# Reading a minibinder interface, mutation by mutation

The target is an F-box associated domain-containing protein from Caenorhabditis remanei.

Target sequence: MEIDCKSVVLRKNLIWDMKWNVFLQKWIAMETNQNLEYLELDHRELNVFRHRVLYGIPHEVVDEGVKRVLKIRSDATQEIRGGIDIKRIDGKTATFFEYRTTRIQFLAMSVH

Starting minibinder: MRYRLILDVVVSGRIAHIFVNFLFDLRIQGKDLNLEKEPVDEDSDALFRIKIWLPDNDSEEVKNLKKEIFDEYEKLLKKYN

Here is the predicted structure of the unmutated complex.
């Protein structure tokens, strides 16, 4: 199966918060991963992620009343409420949000 | 750019943890690869499916990256089964 994929899916991973922080800082600075469009991370609460991973990274907590339709894996989309936004130096936005089904929950990031 | 699947394997949680950290470090270095790590069974941490894609071309950069990835994978299998 071939895909035209600019994503990283790392569910139930054991990657340290500091490595995620470095990854995102380099993305914000356009040093690496310029073509990244989608990311799935280990299950954790969005507020925990904000405090532990986004340390030292400017971000905006988007009101839960705000609805957005964001691209996820493989041309699919997901309607999300709120989330946390970071901005790359070229003006692109990445939004972190919790993805939930009946039994599955993970944190995702979509670039738009 | 199109990507080609180069590895699609099921491995133990220990191998998956080490291998995914290696692959993530490659992304931090700016290497061009896509990766997925998902549990085989959502209720178990015993087995994970790992898929890796590289750019679909024959450049020396892609060939060297593929070798680096496969060498690490083979090393982990030998060490941990």
């Amino acid at each position: 199966m071939e895909i035209d994929c600019k994503s990283v899916v790392l569910r139930k991973n054991l990657i340290w918060d500091m490595k995620w922080n470095v990854f995102l800082q380099k993305w914000i600075a356009m040093e690496t991963n310029q073509n990244l469009e989608y990311l799935e991370l280990d299950h954790r609460e969005l507020n925990v992620f904000r405090h532990r991973v986004l340390y030292g990274i400017p971000h905006e907590v988007v009101d839960e009343g705000v609805k957005r339709v964001l691209k996820i894996r493989s041309d699919a989309t997901q309607e999300i409420r709120g989330g946390i936004d970071i901005k790359r130096i070229d003006g692109k936005t990445a939004t972190f949000f919790e993805y939930r089904t009946t039994r599955i929950q993970f944190l995702a990031m979509s670039v738009h | 750019m199109r990507y080609r699947l180069i590895l699609d394997v099921v491995v133990s949680g220990r191998i998956a943890h080490i291998f995914v950290n290696f692959l993530f470090d490659l992304r931090i270095q700016g290497k061009d690869l896509n990766l997925e790590k998902e549990p085989v069974d959502e209720d178990s941490d015993a087995l994970f499916r790992i898929k890796i894609w590289l750019p679909d071309n024959d450049s020396e950069e892609v060939k060297n990256l593929k070798k680096e990835i496969f060498d690490e994978y083979e090393k982990l299998l030998k060490k941990y089964n």

Every structure and outcome described here is a model's prediction, not a laboratory measurement.

## 1. N34F

Q: Could N34F, in the binder's second strand, cost it some of its grip on the target?

A: No, the predicted grip tightens greatly. Asparagine touches target C5 and hydrogen-bonds to its backbone. Phenylalanine gives up that bond but lies across target C5, K6, S7, V8 and N35, and this broader packing probably explains the gain. The variant becomes the parent, the design on which further mutations are made and judged.

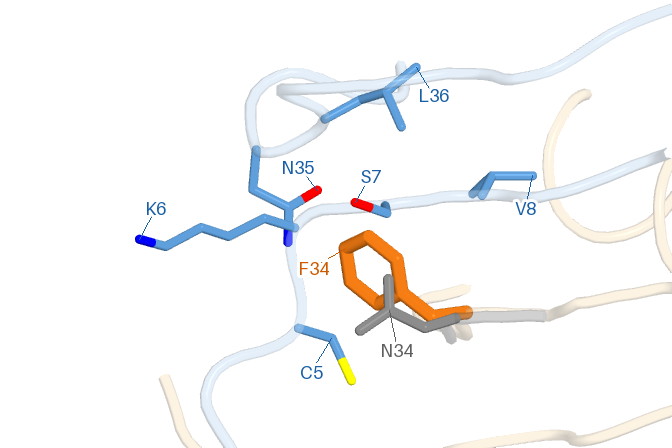
N34F beside target C5, K6, S7, V8 and N35, with the old side chain gray, the new one orange and target residues blue. In every panel, a dashed line is a polar contact in that particular model; the text counts only contacts that most of the models share.

## 2. E38K

Q: Does E38K, further along that strand, tend to improve or spoil binding?

A: It tends to spoil predicted binding. Glutamate forms salt bridges with target R11 and R73. Lysine puts a positive charge beside those arginines, presumably turning attraction into repulsion. The parent keeps E38.

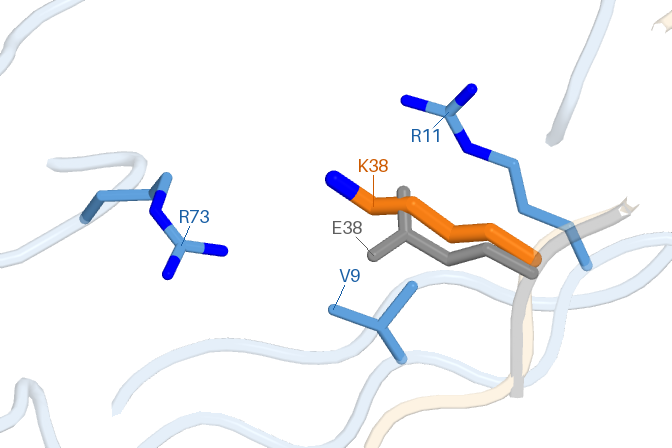
E38K with target V9, R11 and R73.

## 3. H17N

Q: Is H17N, in the binder's first helix, better, worse or the same as the parent?

A: About the same, by prediction. Histidine rests against target L14. Asparagine preserves that contact and adds a hydrogen bond to the L14 backbone, so an extra bond need not bring a gain. The mutation is not kept.

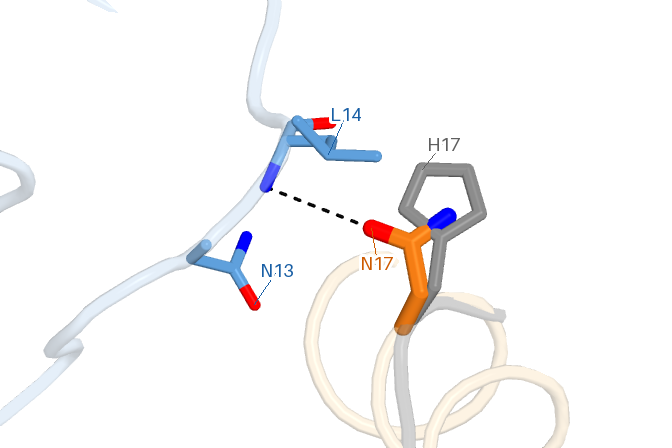
H17N with target N13 and L14.

## 4. P39F

Q: Put plainly, does P39F in the second strand help or harm the binder?

A: It harms modelled binding badly. Proline sits against target K12, while phenylalanine also reaches R11 and I104. Nearby, however, binder E42 loses its salt bridge to target R11, and binder K37 its bond to the R11 backbone. The bulky ring, or the loss of proline's rigidity, may unsettle this stretch. P39 stays.

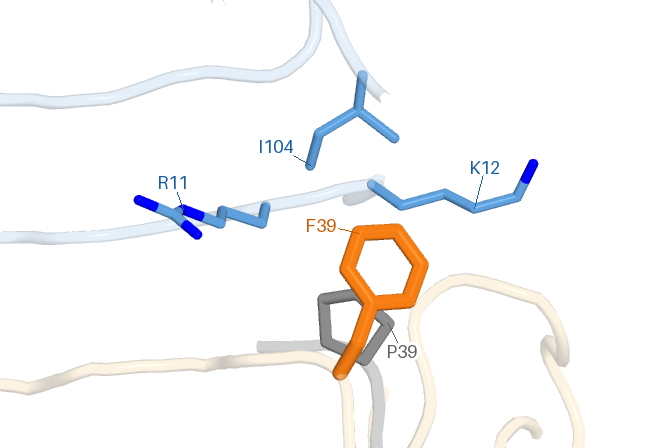
P39F with target R11, K12 and I104.

## 5. F34R

Q: Could F34R give the binder a tighter hold?

A: No, the computed hold is far looser. Arginine touches target D4 and C5 and bonds to the D4 backbone, but abandons the ring's contacts with K6, S7, V8 and N35. A flexible, charged side chain seems a poor substitute for a flat, nonpolar one here. F34 stays.

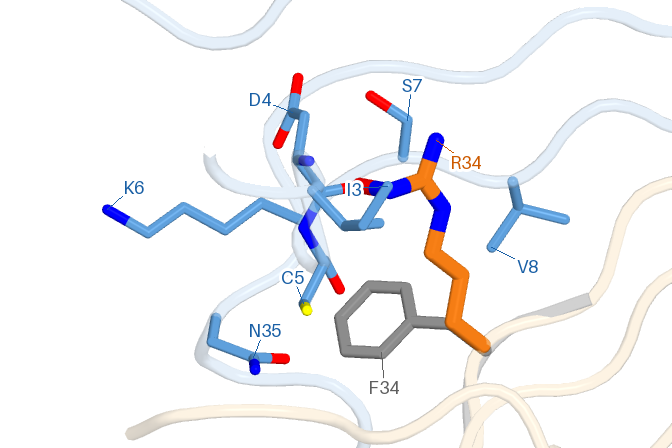
F34R with target I3 through V8 and N35.

## 6. N21D

Q: Is the N21D variant, altered in the first helix, expected to keep, gain or lose binding?

A: It is expected to keep it, about unchanged. In the parent, asparagine only grazes target L14, I15 and K19. Aspartate makes a salt bridge with K19, but the cost of drawing a charge away from water may cancel the benefit. N21 stays.

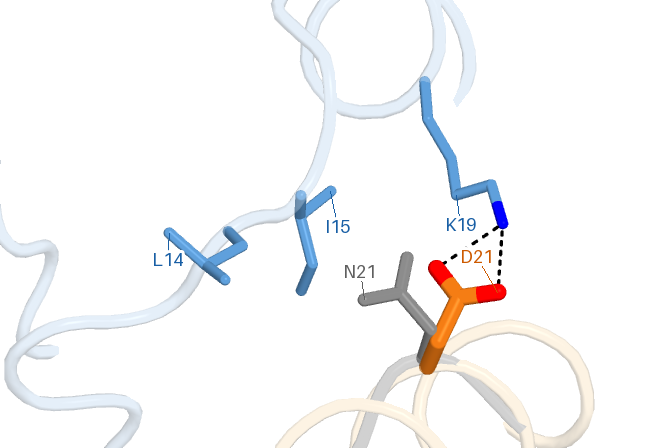
N21D with target L14, I15 and K19.

## 7. D25P

Q: Could D25P, a helical turn further on, cost the binder some grip?

A: Yes, the predicted grip loosens sharply. Aspartate forms a salt bridge with target K19, which proline hardly reaches. Proline also lacks the backbone hydrogen that a helix needs, so it may distort the binder as well. D25 stays.

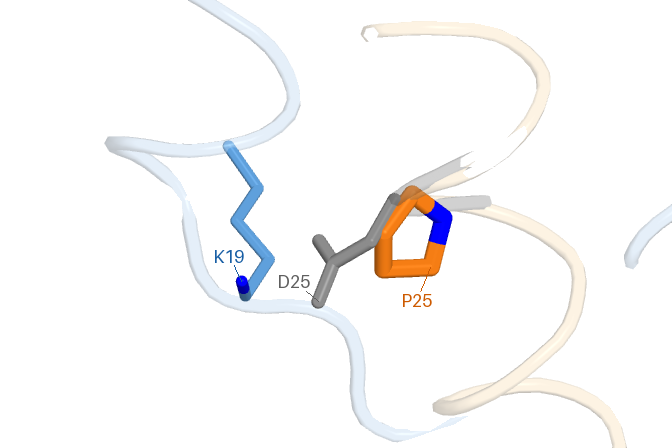
D25P with target K19.

## 8. H17Q

Q: Does H17Q tend to improve or spoil binding?

A: It tends to improve it in the model. Glutamine retains histidine's contact with target L14 and bonds to its backbone, but asparagine does that too, without benefit. The difference may lie nearby, where binder V20 now touches target N13, and binder N21 and K37 hydrogen-bond to it. H17Q joins N34F in the parent.

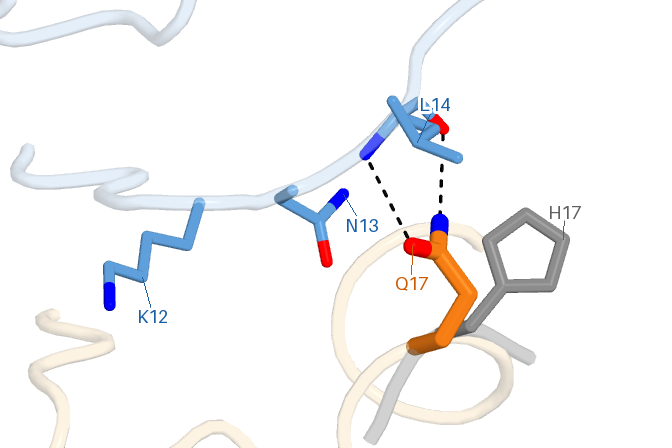
H17Q with target K12, N13 and L14.

## 9. K37M

Q: Is K37M, in the second strand, better, worse or the same for binding?

A: Far worse, as predicted. The lysine's backbone pairs with those of target V9 and R11, while its side chain bonds to N13 and the K12 backbone. Methionine loses all of this and simply leans on target L14. It has similar reach, but no amino group to donate hydrogen bonds. K37 stays.

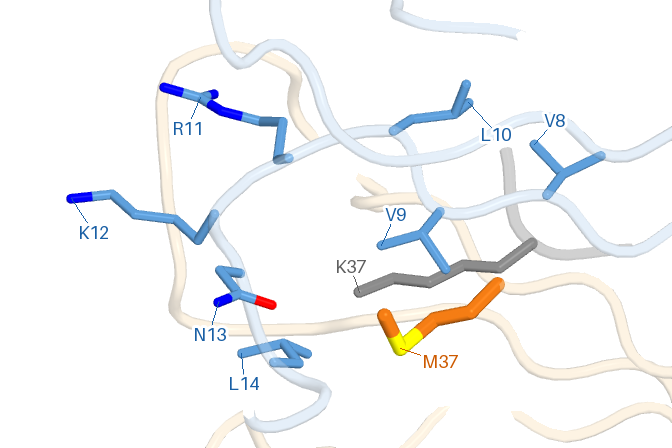
K37M with target V8 through L14.

## 10. F34H

Q: Does F34H help or harm binding?

A: It does great harm to predicted binding. Histidine still meets target C5 and S7 and adds a bond to the S7 backbone, yet loses K6, V8 and N35. The smaller, more polar ring apparently covers this patch too poorly. F34 stays.

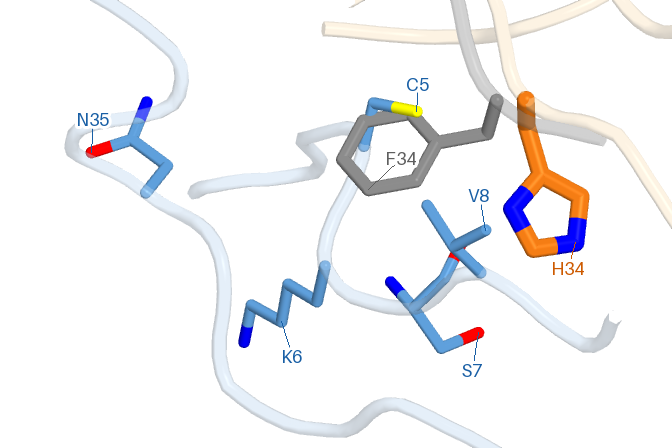
F34H with target C5, K6, S7, V8 and N35.

## 11. E38A

Q: Could E38A tighten the binder's hold?

A: No, the modelled hold is much looser. In this parent, glutamate touches target V9 and pairs with R73, whereas alanine merely brushes R11. Together with E38K, this suggests that the acidic side chain is valuable in itself, since removing it hurts even without adding a repelling charge. E38 stays.

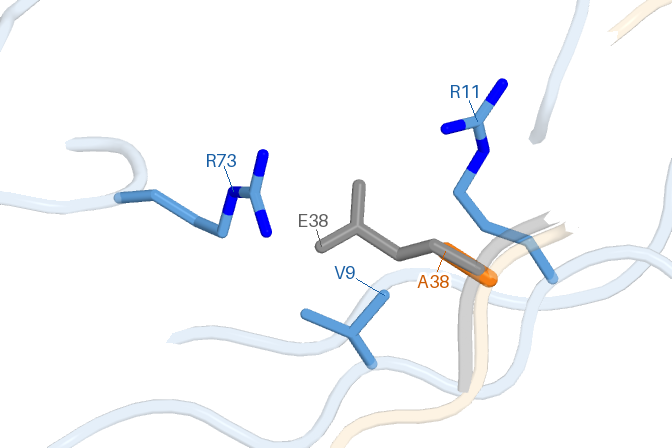
E38A with target V9, R11 and R73.

## 12. F34Y

Q: Should we expect the F34Y variant to keep, gain or lose binding?

A: Expect a large loss. Tyrosine adds only a hydroxyl, yet it retains just target K6 and S7, letting go of C5, V8 and N35. The site may lack the room or a hydrogen-bond partner for that polar tip. F34 stays.

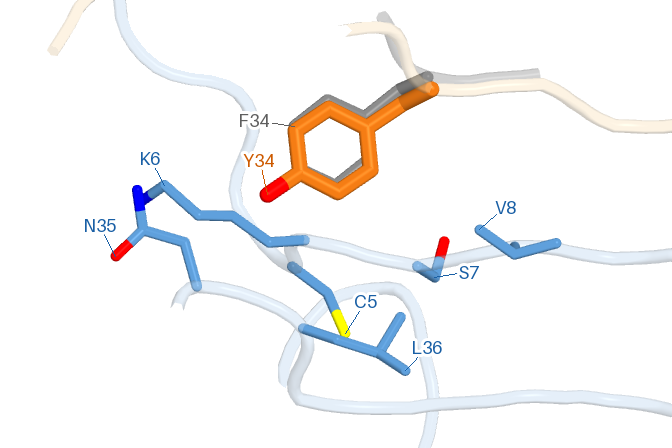
F34Y with target C5 through V8, N35 and L36.

## 13. R27L

Q: Could R27L, in the first helix, weaken the binder's grip?

A: No, the computed grip tightens. Arginine touches target V8 and hydrogen-bonds to N33 and N35. Leucine sheds those bonds and settles against target V8 and F23, nonpolar neighbours that probably suit it better than they suit a charged residue. R27L is carried forward in the parent.

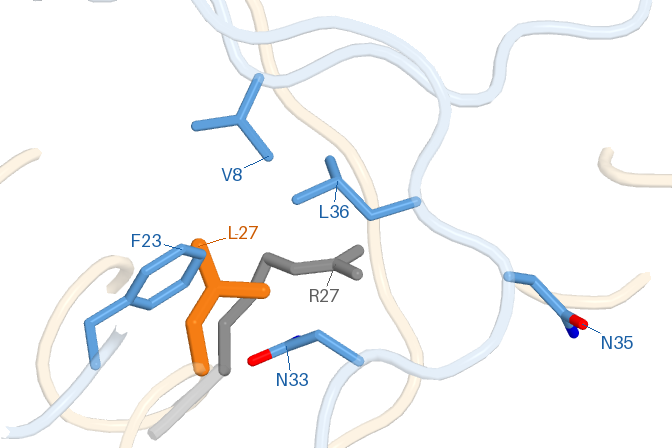
R27L with target V8, F23, N33 and N35.

## 14. D43E

Q: Does D43E, in a binder loop, tend to improve or spoil binding?

A: It seems to do neither in the prediction. Both acids form a salt bridge with target R103. The longer glutamate also rests against that arginine, to no evident advantage. D43 stays.

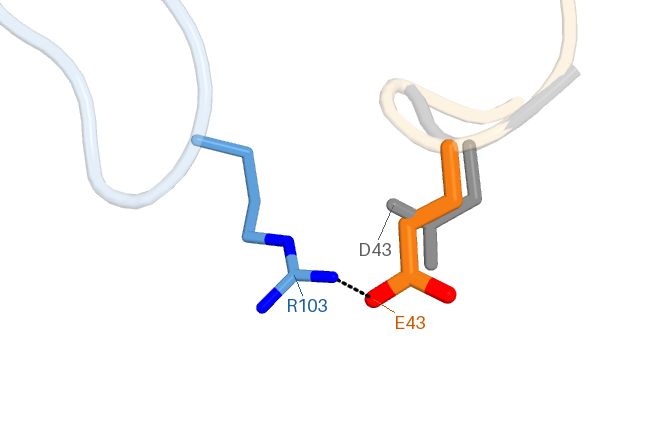
D43E with target R103.

## 15. S44A

Q: Is S44A, next along the loop, better, worse or the same as the parent?

A: Predicted binding is about the same. Serine and alanine both make only glancing contact with target K12, so the hydroxyl appears to contribute little. S44 stays.

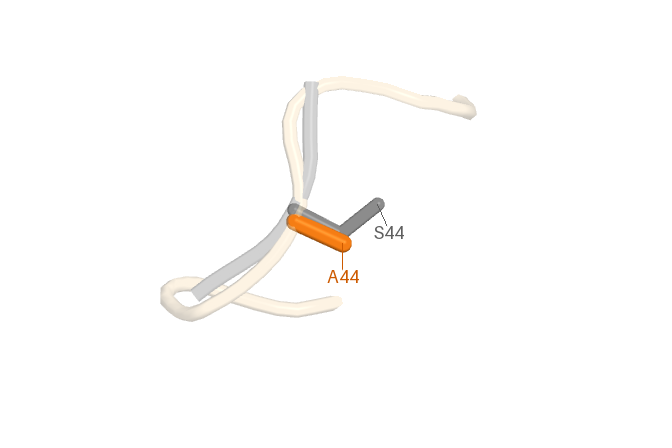
S44A, with no target residue near enough to be drawn.

## 16. E36A

Q: In plain terms, does E36A in the second strand help or harm binding?

A: Neither, really, according to the model. Alanine keeps glutamate's contact with target V9 but loses the salt bridge to R73. Binder E38 also pairs with that arginine, which may make this bridge dispensable. The parent keeps E36.

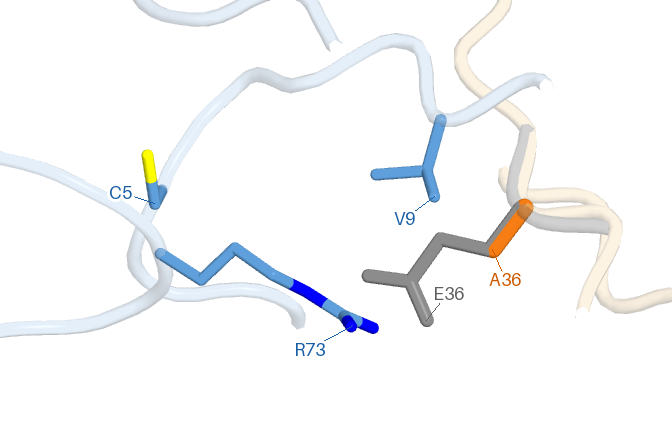
E36A with target C5, V9 and R73.

## 17. K37I

Q: Could K37I give the binder a firmer hold?

A: No, the predicted hold is far weaker. Isoleucine touches target L10 and, unlike methionine, preserves the backbone pairing with V9 and R11. Both replacements lose lysine's bonds to target N13 and the K12 backbone, which points to its charged tip as the likely requirement. K37 stays.

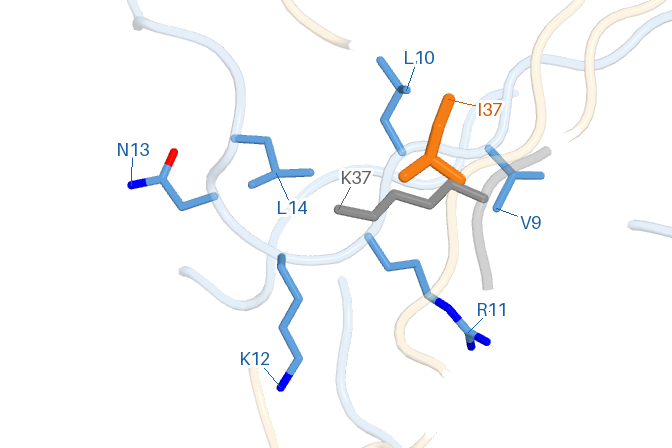
K37I with target V9 through L14.

## 18. F34L

Q: Is the F34L variant expected to keep, gain or lose binding?

A: It is expected to lose binding. Phenylalanine here spans target C5, K6, S7, N35 and L36, while leucine meets only I3 and K6. New contacts form between the two chains' N-terminal ends, but binder L35 loses its backbone pairing with target S7. Being nonpolar seems insufficient without the ring's shape. F34 stays.

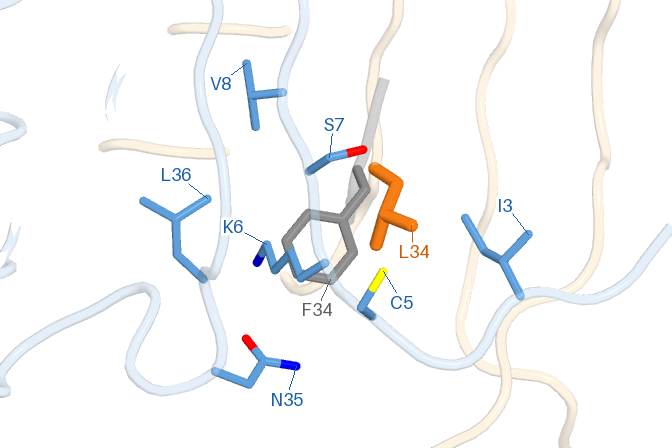
F34L with target I3, C5 through V8, N35 and L36.

## What this target wants

The best design carries H17Q, R27L and N34F. It is predicted to bind far better than the starting design, and its interface is modelled with confidence.

Final sequence: MRYRLILDVVVSGRIAQIFVNFLFDLLIQGKDLFLEKEPVDEDSDALFRIKIWLPDNDSEEVKNLKKEIFDEYEKLLKKYN

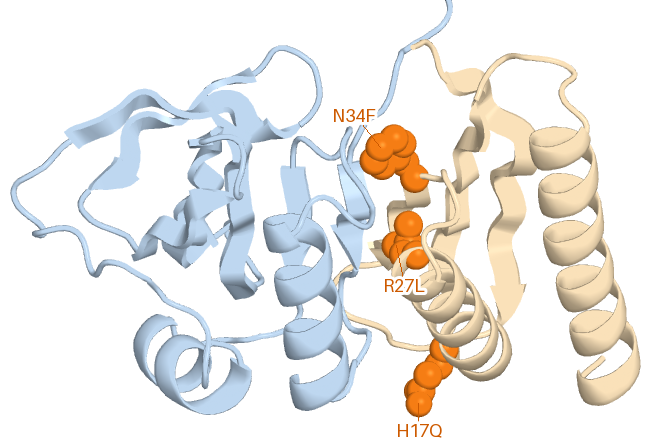
The final complex, with the target pale blue, the binder pale orange and the side chains of Q17, L27 and F34 as orange spheres.

The predictions favor a binder strand that pairs with the target's backbone, with binder L35 and K37 bonding to target S7, V9 and R11. On that strand, they prefer phenylalanine at 34 over every alternative tried, lysine at 37 to reach target K12 and N13, and glutamate at 38 to face target R11 and R73.

On the helix, they favor leucine at 27, which joins binder F24 and I28 around target F23, although those two binder positions are untested. Glutamine is preferred at 17, perhaps for an indirect effect, since it makes no clear contact in the final complex. Binder positions 21, 36, 43 and 44 tolerate the mutations tried without gaining from them.

The predictions argue against polar or smaller replacements for binder F34, nonpolar residues at 37, removing or reversing the charge at 38, a bulky ring in place of P39, and proline in place of the helix's salt-bridging D25.